# Antibody Fv mutants against a MarR family regulator

Target, a MarR family transcriptional regulator from Brevibacillus: MKLDDAVGFLINNTGRSMTRFLTSAFSHMDVTTEQWSVLKGLEEEDRLTIKELSKRVGKDQANVTRISDLLERKGYLVRQPNPEDKRSSLVCLTEAGREITEQLIPIDEHVHEVALRGISKEEIAFLKQLLSKIRENVNAE

Starting antibody Fv: VH: QVQLQESGPGLVKPSETLSLTCTVSGFSISSFDWHWVRQAPGKGLEWLGVIFPGGTTTYNTPFTSRLTISVDTSKNQFSLKLSSVTAADTAVYYCARFGTSEFDHWGQGTLVTVSS VL: EIVLTQSPDFQSVTPKEKVTITCRASQSIGKILHWYQQKPDQSPKLLIKHATESMSGIPSRFSGSGSGTDFTLTINSLEAEDAATYYCQQGLGGPPTFGQGTKLEIK

The site is largely helical and includes target E95, A96, E99, I100, Q103, P106, I107 and H110, with loops contributing H28, M29, D30 and Y76. Residues are numbered sequentially along each chain, not by an antibody scheme. None of these antibodies has been made or assayed, so every structure and binding effect is a prediction. Each mutant is compared with the current lead, initially the starting Fv.

1. Light-chain G94, in CDR-L3, hydrogen bonds through its backbone to target H28. What follows from G to P at position 94? The mutant is strongly disfavored by the calculation, and no reliable binding arrangement emerges. Proline restricts the backbone and lacks an amide hydrogen, so it may prevent a loop shape that glycine allows.

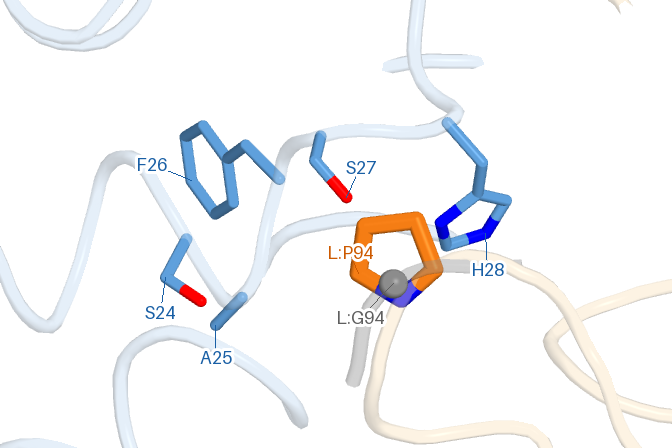
Light-chain G to P at position 94, overlaid on the earlier pose, with the old residue gray, the new one orange and target S24, A25, F26, S27 and H28 blue. Here and below, any dashes link polar atoms that lie close in one sampled model; the text goes by what most predictions agree on, which may be fewer bonds.

2. Heavy-chain V50, in CDR-H2, only grazes target H28. How does V to Q at position 50 fare? It is predicted to be deleterious. The mutant's contacts are uncertain, but a longer, polar side chain may fit poorly in a space suited to compact, nonpolar valine.

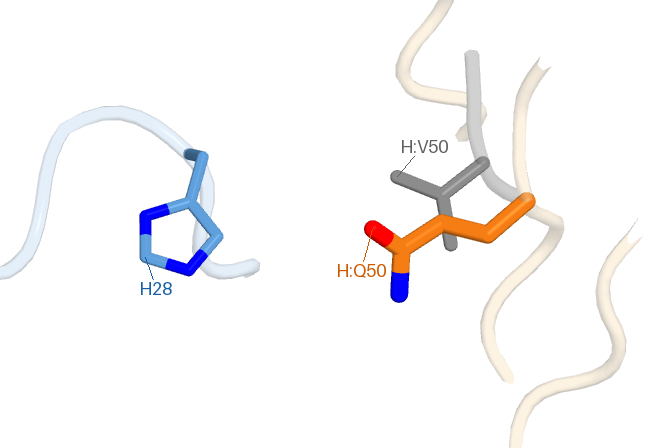
Heavy-chain V to Q at position 50, with target H28.

3. What is the effect of F to Y at position 32 in heavy-chain CDR-H1, where the ring rests against target E99? The calculation disfavors it heavily, and the Fv cannot be placed with confidence. Tyrosine adds only a hydroxyl, which suggests that the ring's tip has little room or no suitable polar partner.

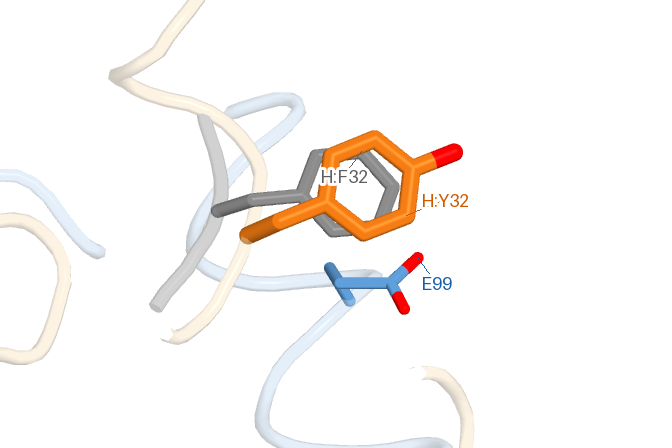
Heavy-chain F to Y at position 32, overlaid on the earlier pose, with target E99.

4. The backbone of light-chain S28, in CDR-L1, hydrogen bonds to target H110. What does S to R at position 28 do? The predicted effect is strongly deleterious, with no dependable model of the complex. Arginine could in principle make the same backbone bond, so its bulk or charge is the likelier difficulty.

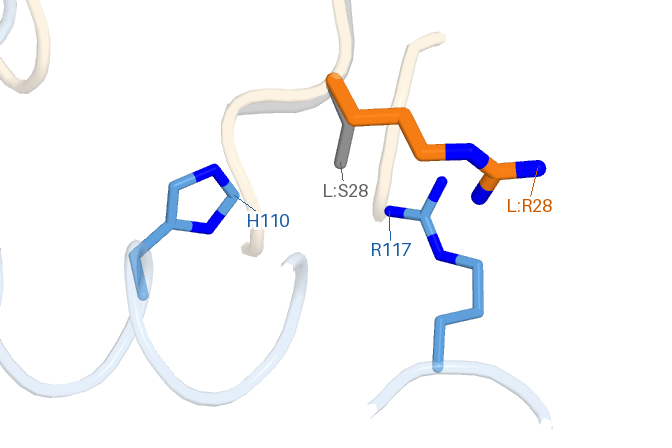
Light-chain S to R at position 28, overlaid on the earlier pose, with target H110 and R117.

5. Heavy-chain F98, in CDR-H3, makes marginal contact with target Q103. What comes of F to L at position 98? This mutant is favored by the calculation and becomes the current lead. The L98 backbone hydrogen bonds to target Q103, and heavy-chain T100 settles against target P106. Backbone-to-backbone bonds also appear from heavy-chain G54 to target K74 and from light-chain G94 to target A25. Removing the bulky ring may let several loops seat more closely.

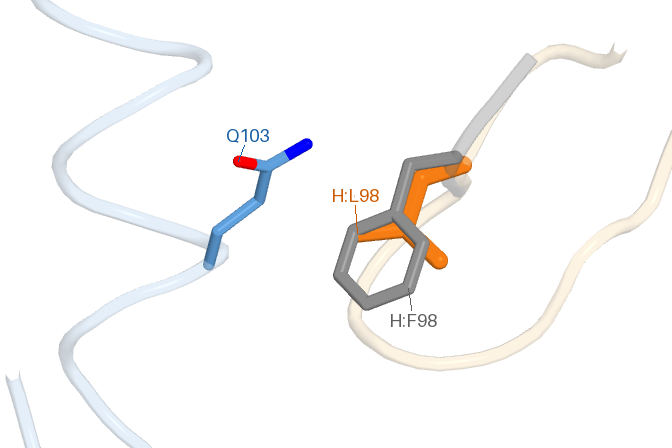
Heavy-chain F to L at position 98, with target Q103.

6. Light-chain L92, in CDR-L3, lies against target I107 and H110. How is L to E at position 92 received? It is predicted to be highly deleterious, and the bound position becomes uncertain. Glutamate probably pays a price for shedding water beside a patch suited to nonpolar packing.

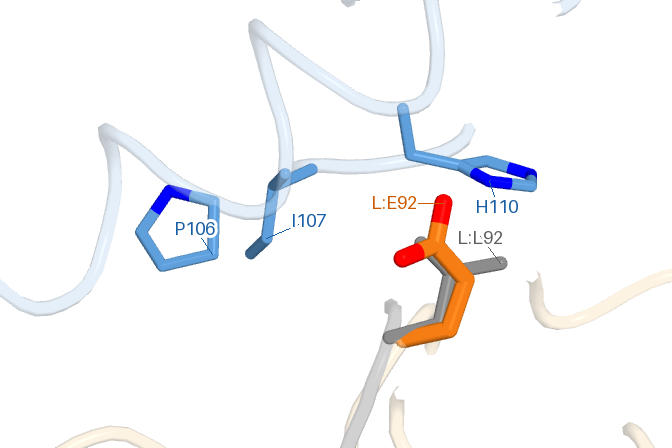
Light-chain L to E at position 92, overlaid on the earlier pose, with target P106, I107 and H110.

7. In the current lead, heavy-chain S31 of CDR-H1 touches target E95 and hydrogen bonds to it. What about S to L at position 31? The calculation disfavors this by a wide margin and yields no trustworthy contacts. Leucine's side chain cannot hydrogen bond and is probably a poor neighbor for the carboxylate.

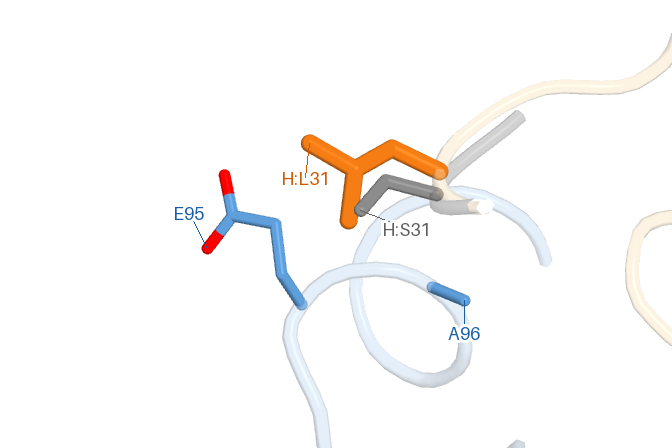
Heavy-chain S to L at position 31, with target E95 and A96.

8. Heavy-chain D33, in CDR-H1, hydrogen bonds to target Q103. What results from D to T at position 33? The mutation is predicted to be beneficial and joins heavy-chain L98 in the current lead. T33 keeps the bond to target Q103, while light-chain G94 loses its bond to target A25. These contacts do not explain the gain, though a neutral side chain may be easier to bury near this acidic helix.

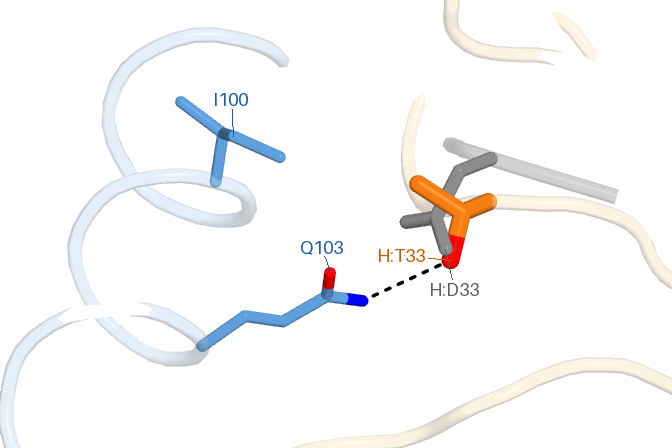
Heavy-chain D to T at position 33, with target I100 and Q103.

9. What happens with S to V at position 30 in heavy-chain CDR-H1, where serine just brushes target A96? The prediction is about neutral, so serine stays. Valine makes the same glancing contact, suggesting that neither side chain contributes much.

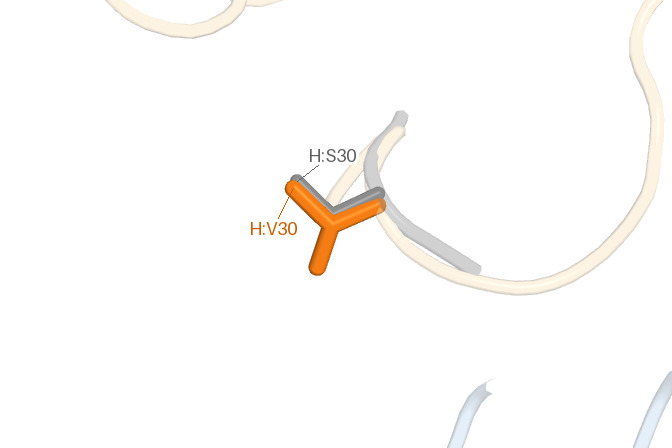
Heavy-chain S to V at position 30, with no target residue near enough to draw.

10. Light-chain G94 now only skims target S27 and H28. How does G to N at position 94 compare? It is disfavored by the calculation, even though asparagine rests against target H28. Together with the proline mutant, this suggests that glycine's backbone freedom or small size is worth more than added contact.

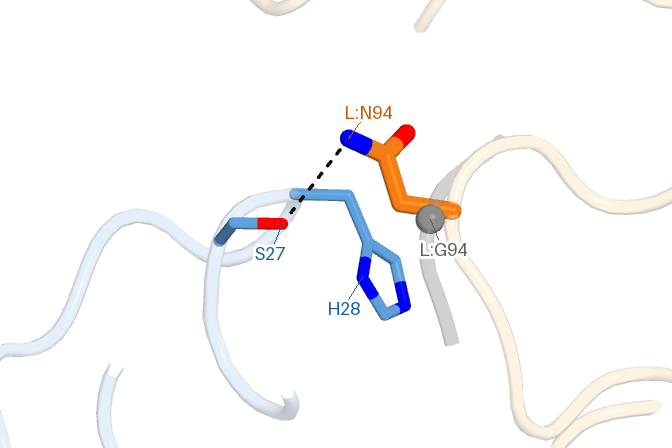
Light-chain G to N at position 94, with target S27 and H28.

11. Light-chain L92 still leans on target I107 and H110. What does L to Q at position 92 bring? A large deleterious effect is predicted, with no convincing placement on the target. Glutamine is uncharged, so losing leucine's hydrophobic packing seems to explain both mutants here better than charge does.

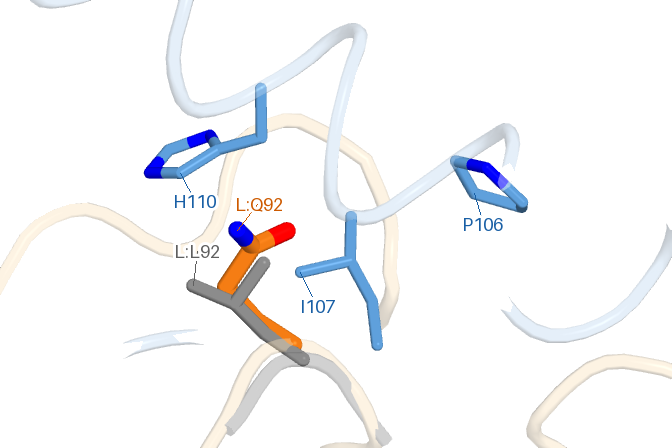
Light-chain L to Q at position 92, overlaid on the earlier pose, with target P106, I107 and H110.

12. Heavy-chain S31 sits against target E95, without a hydrogen bond in the current lead. Where does S to K at position 31 leave the design? The mutation is predicted to be roughly neutral and is not kept. Lysine retains the contact and forms a salt bridge with target E95, perhaps offset by the cost of desolvating and ordering its long chain. Size alone therefore seems unlikely to explain the leucine result.

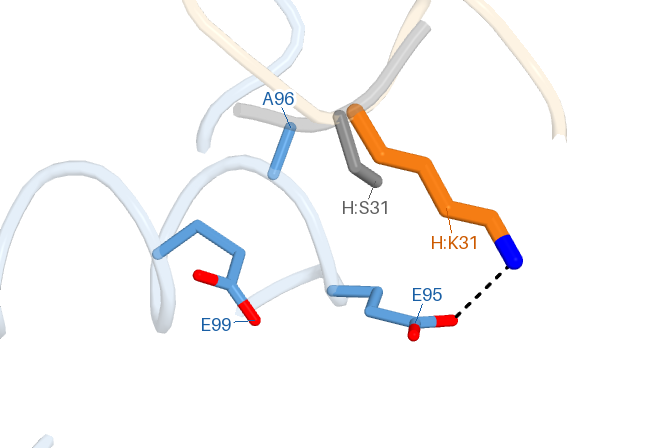
Heavy-chain S to K at position 31, with target E95, A96 and E99.

13. Heavy-chain L98 hydrogen bonds through its backbone to target Q103. What is the result of L to I at position 98? The calculation favors it, making this mutant the current lead. I98 has only slight contact with target Q103, and heavy-chain G99 also loses its backbone bond to that residue, while heavy-chain S31 regains its bond to target E95. That exchange does not clearly explain the gain; isoleucine's branching near the backbone may steady the loop.

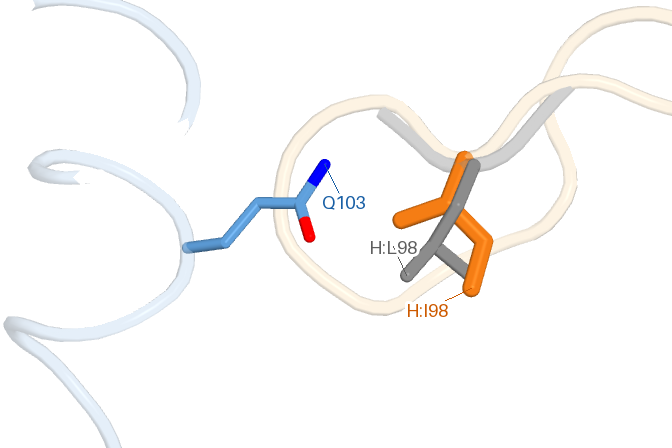
Heavy-chain L to I at position 98, with target Q103.

14. With heavy-chain S31 both touching and hydrogen bonding to target E95, what does S to T at position 31 change? It is predicted to be essentially neutral, and serine is retained. Threonine keeps the contact without the hydrogen bond, so polarity may matter more here than that particular bond.

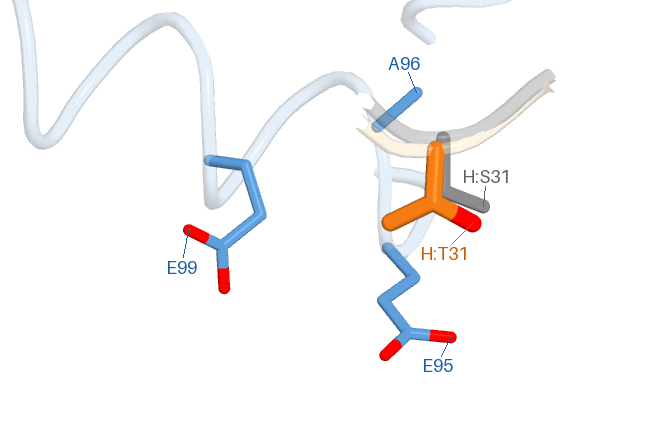
Heavy-chain S to T at position 31, with target E95, A96 and E99.

The best design overall is strongly favored over the start by the calculation and has a confidently modelled interface. It carries two heavy-chain mutations, D to T at position 33 and F to I at position 98.

Its sequence: VH: QVQLQESGPGLVKPSETLSLTCTVSGFSISSFTWHWVRQAPGKGLEWLGVIFPGGTTTYNTPFTSRLTISVDTSKNQFSLKLSSVTAADTAVYYCARIGTSEFDHWGQGTLVTVSS VL: EIVLTQSPDFQSVTPKEKVTITCRASQSIGKILHWYQQKPDQSPKLLIKHATESMSGIPSRFSGSGSGTDFTLTINSLEAEDAATYYCQQGLGGPPTFGQGTKLEIK

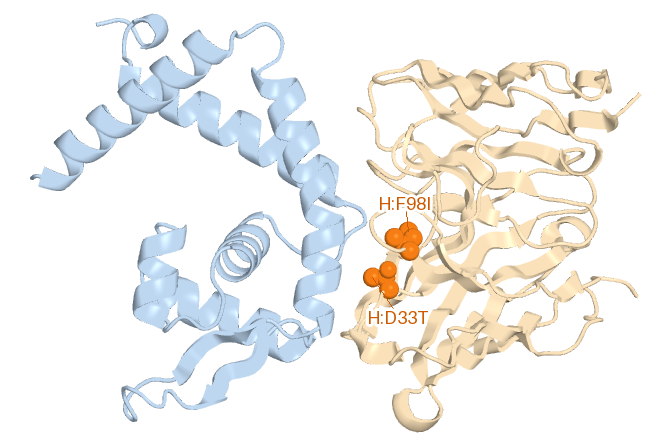
The whole final complex, with the target pale blue, the Fv pale orange and the side chains that differ from the start as orange spheres.

Along the target helix from E95 to Q103, the predictions favor a polar residue at heavy-chain position 31, phenylalanine at 32 and a neutral hydrogen-bonding threonine at 33. At heavy-chain position 98 they prefer an aliphatic side chain, with isoleucine ahead of leucine. In the light chain they favor hydrophobic L92 against target I107 and H110, small S28 beside target H110, and flexible G94 beside target H28.

The rest of the modelled interface comes from positions that are never varied. Heavy-chain F52 covers target M29, D30 and I100, and heavy-chain P53 meets target Y76 and A96. Heavy-chain G54, T56 and T58 engage target K74, D30 and H28, respectively, while heavy-chain T100 and light-chain I32 share target P106.

In the heavy chain, the predictions argue against leucine at 31, tyrosine at 32 and glutamine at 50. In the light chain, they argue against arginine at 28, polar glutamate or glutamine at 92, and proline or asparagine at 94.